Designing a minibinder for a bacterial protein

Our target is a bacterial protein containing a pyridoxamine 5'-phosphate oxidase N-terminal domain. The site is a patch of strands with exposed hydrophobic side chains, bordered by helices and charged residues.

The target sequence: MNLKDYFENNKGRGILATADKEGKVDVAVFSRPHIMDEETIAFIMPDRLTHHNLQSNNHAAYLFMEDGPEYKGVRLFLSKFREEKDTELLHSIRRRRYSSKEETEEEPRFLVFFKVDKILPLIGAGDK

The starting binder, 72 residues long: QSLFDPFDFREEYLLVKIAFLRSEAKDNGKLEEAKEVVERILRNNEKYGLSKEMVEILEELVESPYFEDYNQ

The predicted pose of the binder on its target:
């Protein structure tokens, strides 16, 4: 499946599932991922429970439900392999160029990269 | 063909793709090559329709330690 074409041609809503080290599951609403290549995606996320879980458990799943009357979509099974605090580096540069007042603003964000381990349809095989 | 196409020059998407390029370059010891790609984008900024603000951000990235390996 070509993920870039899929997400370009389909509108819908998504949920990212994560878990802590002990396997306590959480879900959160996430818009469509940024597609890096055929096996790599990225999400931008704030420092909340989703991001916290990914610090001790690299596994995630993204459920995407297409708009419309039918139950169509995909489930992406994901492994985190890298993250960056993109705003920290850029904010450091801007802080040196501007007065200190500009840093007051937004919640820190993280750019988190995942390998796509497996793709299943939204409704389909229950393979293990 | 997996690098940059016209869709990738939308502001947020461009920054994410640059971060991914850097991430791969870091793993392969090729950060200088990643920096050169961004410098090339800057030289062709009007061809790609980059905003003034985006050009300033990319210039700051190139001038910064962003493409230096300091995780050693």
């Amino acid at each position: 499946m070509n993920l870039k074409d899929y997400f370009e041609n389909n509108k819908g809503r998504g949920i990212l599932a994560t878990a802590d080290k002990e396997g306590k599951v959480d879900v959160a609403v996430f818009s469509r991922p940024h597609i890096m290549d055929e096996e790599t995606i990225a999400f931008i996320m704030p420092d909340r429970l989703t991001h916290h879980n990914l610090q001790s458990n690299n596994h995630a799943a993204y459920l995407f439900m297409e708009d419309g009357p039918e139950y169509k979509g995909v489930r992406l099974f994901l492994s985190k392999f890298r993250e960056e605090k993109d705003t920290e580096l850029l904010h450091s540069i801007r802080r040196r160029r501007y007065s200190s007042k500009e840093e007051t603003e937004e919640e820190p964000r993280f750019l988190v990269f995942f390998k796509v381990d497996k793709i299943l349809p939204l409704i389909g095989a229950g393979d293990k | 063909q997996s690098l940059f196409d016209p869709f990738d020059f939308r502001e947020e998407y461009l920054l994410v793709k640059i971060a991914f390029l850097r991430s791969e370059a870091k793993d392969n010891g090729k950060l200088e090559e990643a920096k050169e790609v961004v410098e090339r984008i800057l030289r062709n900024n009007e061809k790609y329709g980059l905003s003034k603000e985006m050009v300033e951000i990319l210039e700051e990235l190139v001038e910064s330690p962003y493409f230096e390996d300091y995780n050693q």

Every structure and binding outcome here is a computed estimate, and none has been measured.

At the start, the binder's first helix lays Y13, V16, K17 and F20 across target H34, M36 and their neighbors. Its third helix and the following loop meet the target helix that carries L89 and R97. Each trial mutates the best design so far, the incumbent, and only improvements are carried forward.

Q: How does V16→H look for binding?

A: Poor; predicted binding deteriorates. The first helix's valine nestles against target H34, M36 and L111, whereas the histidine variant cannot be placed with confidence. A larger, polar ring probably fits badly in this mostly hydrophobic spot.

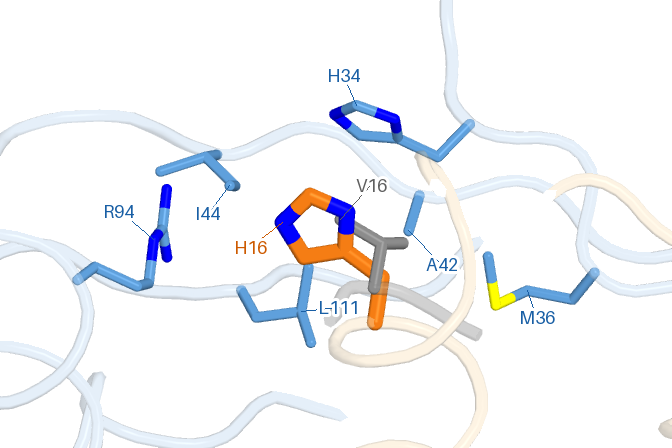
V16→H near target H34, M36 and L111, with the old side chain gray, the new one orange and target residues blue. Each close-up shows one of several predicted models, with close polar atoms joined by dashes; a bond that most other predictions lack is treated as absent in the text.

Q: Does F20→Y undermine what the incumbent already does well?

A: No, it is predicted to keep pace. Tyrosine preserves phenylalanine's packing against target M36, T40 and F113 and adds a hydrogen bond to D37. That bond may only repay the cost of displacing water. F20 stays.

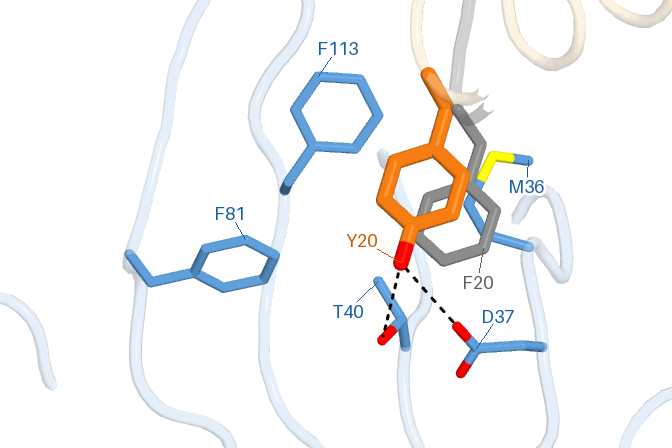
F20→Y beside target M36, D37, T40 and F113.

Q: Would the L61→Y variant bind better or worse than the incumbent?

A: Worse; modelled binding drops. Leucine in the third helix rests on target L90, and with tyrosine the binder's placement becomes uncertain. The ring may be too bulky here.

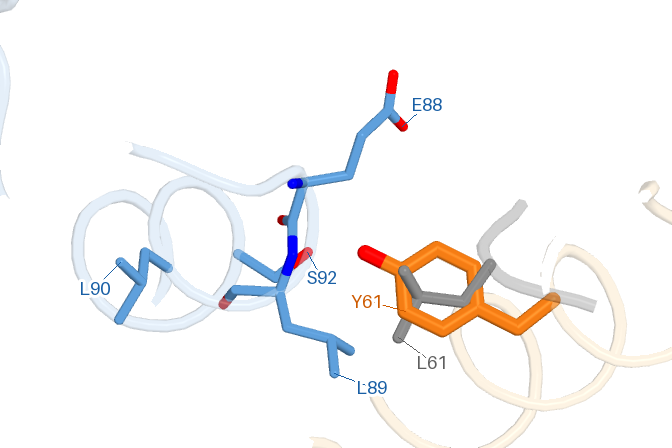
L61→Y near target L89, L90 and S92.

Q: What should we expect from F20→K?

A: Binding is predicted to be impaired. The ring that lies against target M36, T40 and F113 gives way to a flexible, charged chain, and no reliable complex emerges. Burying a charge on this patch is presumably costly.

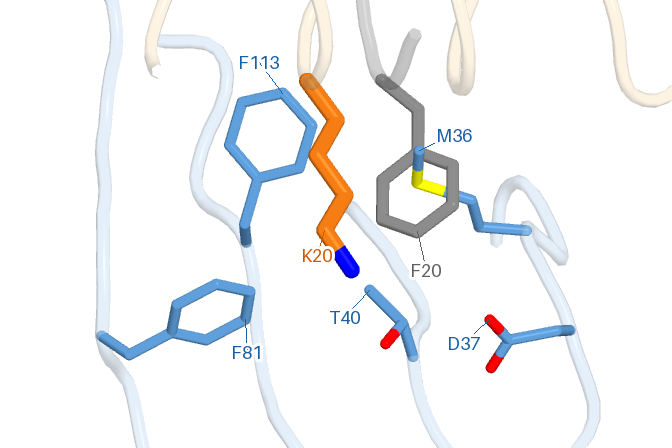
F20→K with target M36, D37 and F113.

Q: How does F20→L look?

A: Unfavorable, with weaker computed binding. Leucine is hydrophobic too, yet the binder has no convincing placement without the ring's contacts to target M36, T40 and F113. In this incumbent, size or shape seems to matter as well.

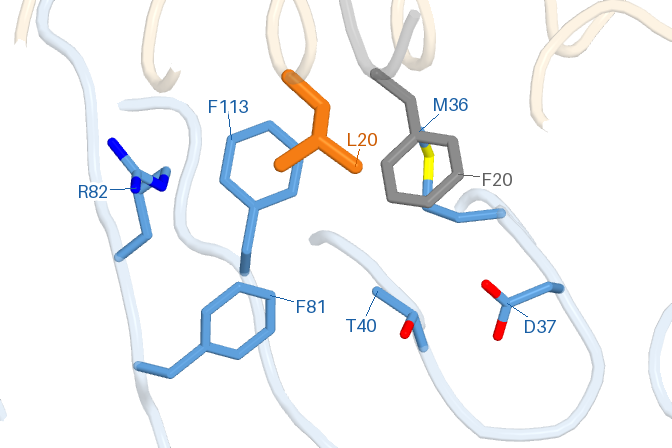
F20→L among target M36, T40, F81 and F113.

Q: Does F20→Q undercut the incumbent?

A: Yes, predicted binding suffers. Glutamine offers a polar amide where phenylalanine covers target M36 and F113, probably a poor match, though the complex is too uncertain to show new contacts.

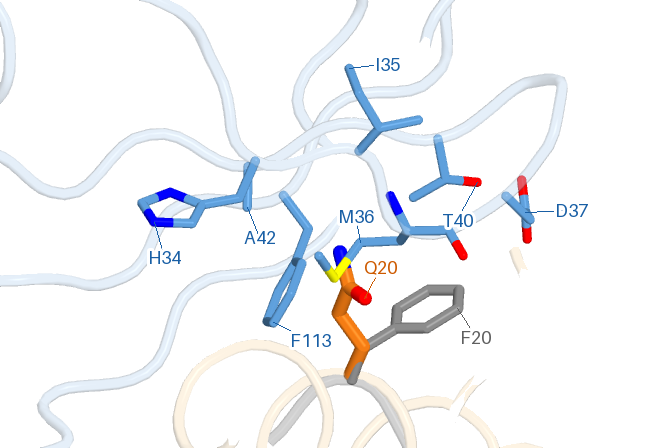
F20→Q laid onto the earlier design's pose, near target M36, T40 and F113.

Q: If we ordered the D8→L variant, should we expect better or worse binding?

A: Neither; the prediction is about the same. This loop position loses its salt bridge to target K4, and leucine finds no lasting partner. The binder shifts: E11 replaces E60 in pairing with target R97, and binder L15 meets target I93. These gains may offset the losses, and D8 stays.

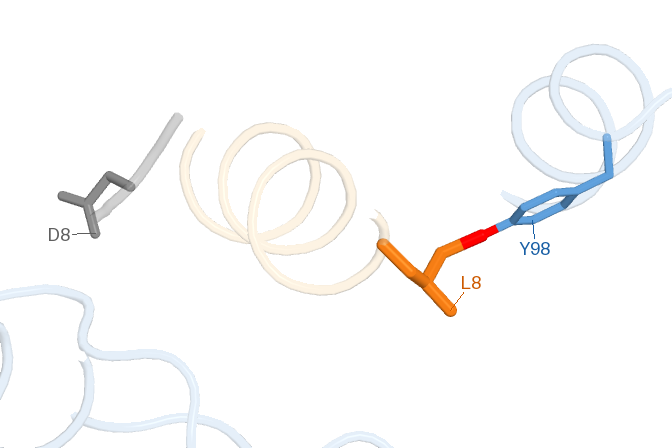
D8→L near target Y98, with the old binder laid onto the new pose.

Q: What is the expected outcome of E60→I?

A: Binding is expected to weaken. The third helix's glutamate lies against target I93 and R97 and forms a salt bridge with the latter. Isoleucine cannot supply that charge, which may be why the variant has no dependable placement.

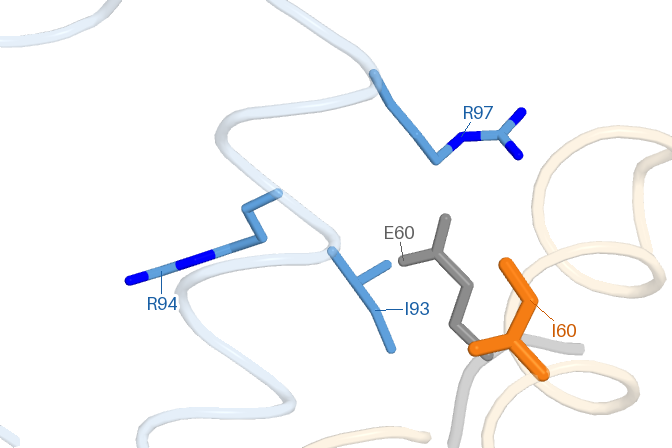
E60→I facing target I93, R94 and R97.

Q: How does Y13→D look for binding?

A: Very promising: predicted binding improves greatly, and this becomes the incumbent. Tyrosine in the first helix leans on target H34 and hydrogen-bonds to the backbone of I35. Aspartate still touches H34 and now hydrogen-bonds to it directly. Binder V16 gains target F113, while binder F20 leaves target T40. The shorter side chain may let the helix seat better, despite like charges drawing together nearby.

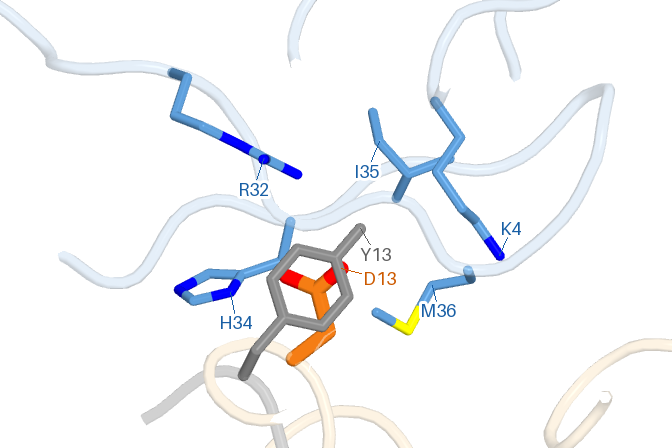
Y13→D beside target R32, H34 and I35.

Q: Does L3→Y undermine the new incumbent?

A: No, it holds level in the prediction. The loop leucine touches target M36, while tyrosine makes no stable contact. Binder K17 gains a hydrogen bond to the backbone of target M36, perhaps compensating. L3 is retained.

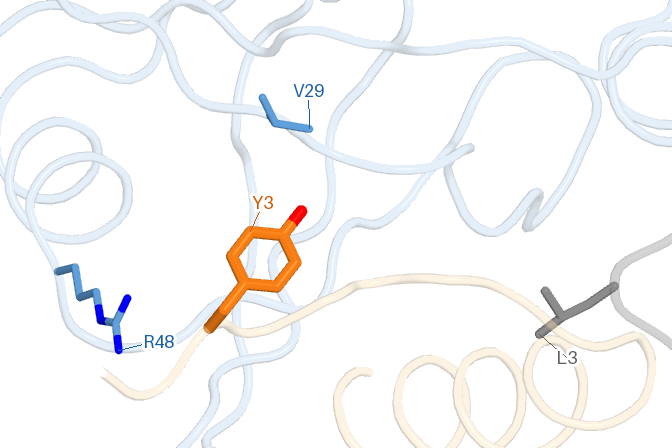
L3→Y with target V29 and R48, the old binder laid onto the new pose.

Q: Would Y66→K make a better or worse binder?

A: Worse; computed binding falls. Tyrosine, in the loop after the third helix, packs against target L89, but lysine only grazes E88. The binder moves, gaining some contacts but breaking the salt bridge from its D8 to target K4. The ring may help hold the orientation.

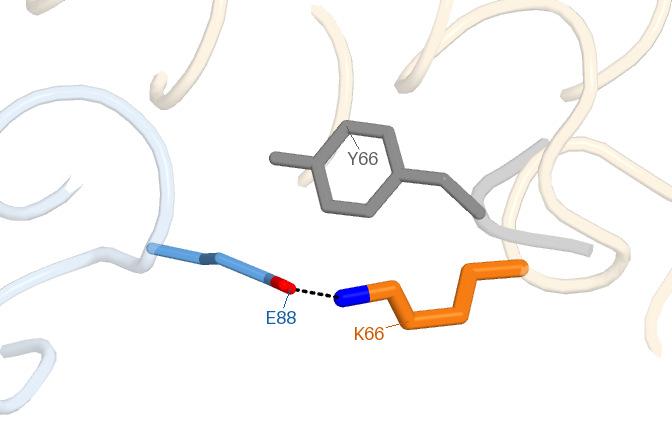
Y66→K near target E88, with the old binder laid onto the new pose.

Q: What is the forecast for R22→E?

A: Predicted binding is severely impaired. This first-helix arginine pairs with target E84 in the starting design, though it has no steady partner in the incumbent. Glutamate puts a negative charge near E84, and binder D13 loses its packing on target H34. Repulsion plausibly unsettles the helix.

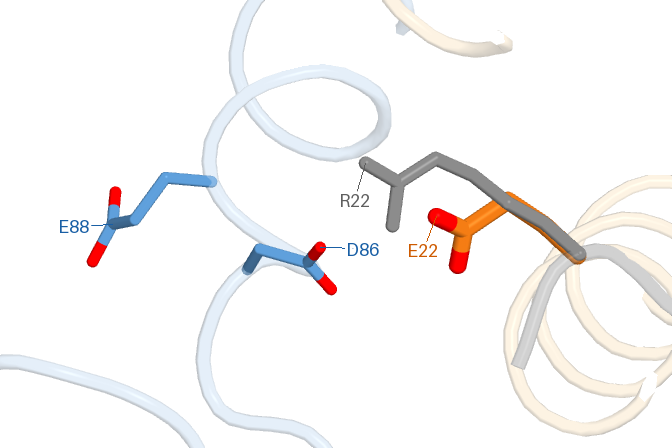
R22→E near target D86 and E88.

Q: How does L61→Q look?

A: Poor, with modelled binding reduced. Leucine now rests on target L89, and so does glutamine, but the binder shifts, and its L3 and D8 lose target M36 and K4 respectively. Together with the tyrosine result, this suggests that a compact hydrophobic side chain helps position the third helix.

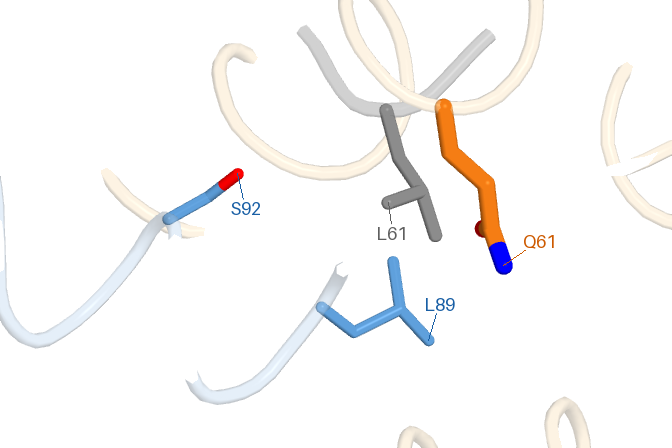
L61→Q beside target L89 and S92.

Q: Does R10→N cost the incumbent anything?

A: No, predicted binding keeps pace. This loop position trades a salt bridge with target E8 for a hydrogen bond, and no longer holds a positive charge near target R32. The effects may cancel, and R10 remains.

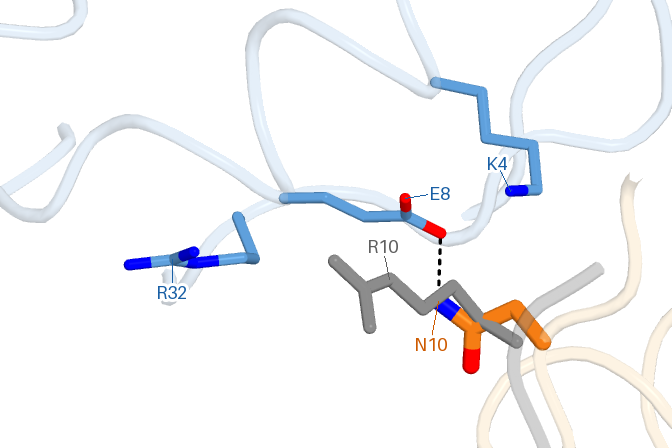
R10→N among target K4, E8 and R32.

Q: Would an E60→W variant bind better or worse?

A: Much worse, according to the prediction. In this incumbent the glutamate forms a salt bridge with target R96. Tryptophan finds no consistent partner, and the binder slips, separating its L3 from target M36. As with isoleucine, a hydrophobic side chain seems a poor substitute for an acid beside these arginines.

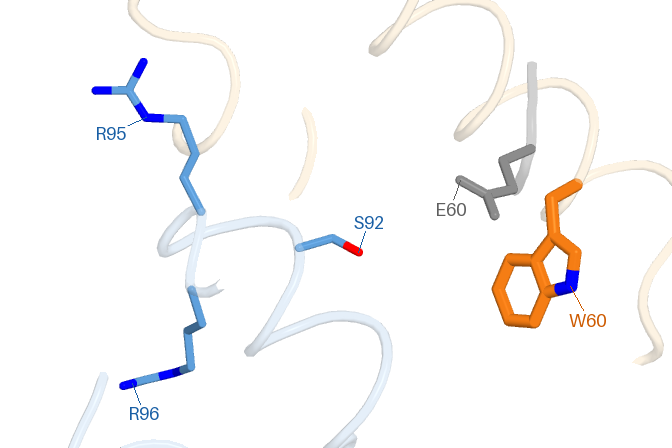
E60→W near target S92, R95 and R96.

Q: What should we expect from F20→L in the present incumbent?

A: Binding is predicted to improve, and the mutation is kept. Phenylalanine now sits against target F81, R82 and F113; leucine keeps F81 and F113 and exchanges R82 for hydrophobic M36. The same mutation hurts the starting design, which differs only at position 13. Perhaps Y13→D reseats the helix so that the smaller side chain fits.

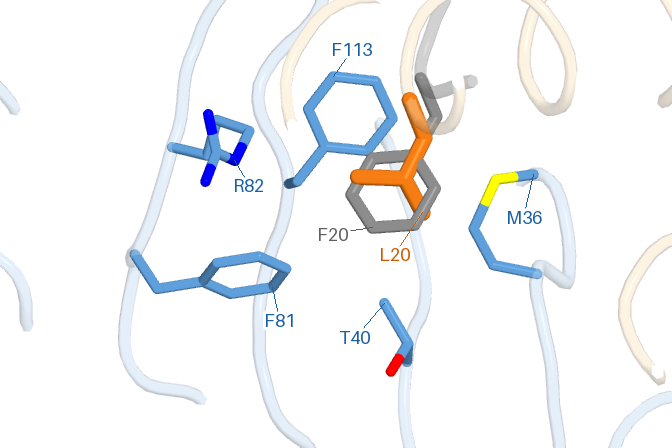
F20→L with target M36, F81, R82 and F113.

The best design overall carries Y13→D + F20→L. Its interface is modelled with confidence, and it is predicted to bind far better than the start.

Its sequence: QSLFDPFDFREEDLLVKIALLRSEAKDNGKLEEAKEVVERILRNNEKYGLSKEMVEILEELVESPYFEDYNQ

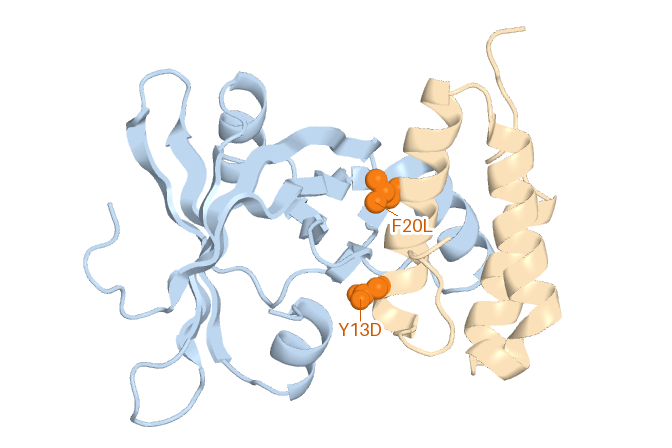
The final complex, target pale blue and binder pale orange, with the side chains of Y13→D + F20→L as orange spheres.

So what does this target want? The predictions favor a first helix with a hydrophobic center: a compact valine at binder position 16 against target H34, M36 and F113, and leucine at 20 against M36, F81 and F113. Beside them, they favor aspartate at 13, hydrogen-bonded to target H34. These choices are linked, since with tyrosine at 13, position 20 prefers an aromatic ring to leucine, lysine or glutamine.

Around that center, the final model pairs binder D8, D27 and E56 with target K4, R82 and R97 respectively, and binder S23 hydrogen-bonds to target R82 and E84. Of these binder positions only 8 is tested, and like 3 and 10 it tolerates the substitution tried. The predictions also favor keeping binder Y66 against target L89, an acid at 60 and leucine at 61, although the last two make no steady contact in the final model. They argue against histidine at 16, hydrophobic replacements at 60, and a negative charge at 22 near target E84.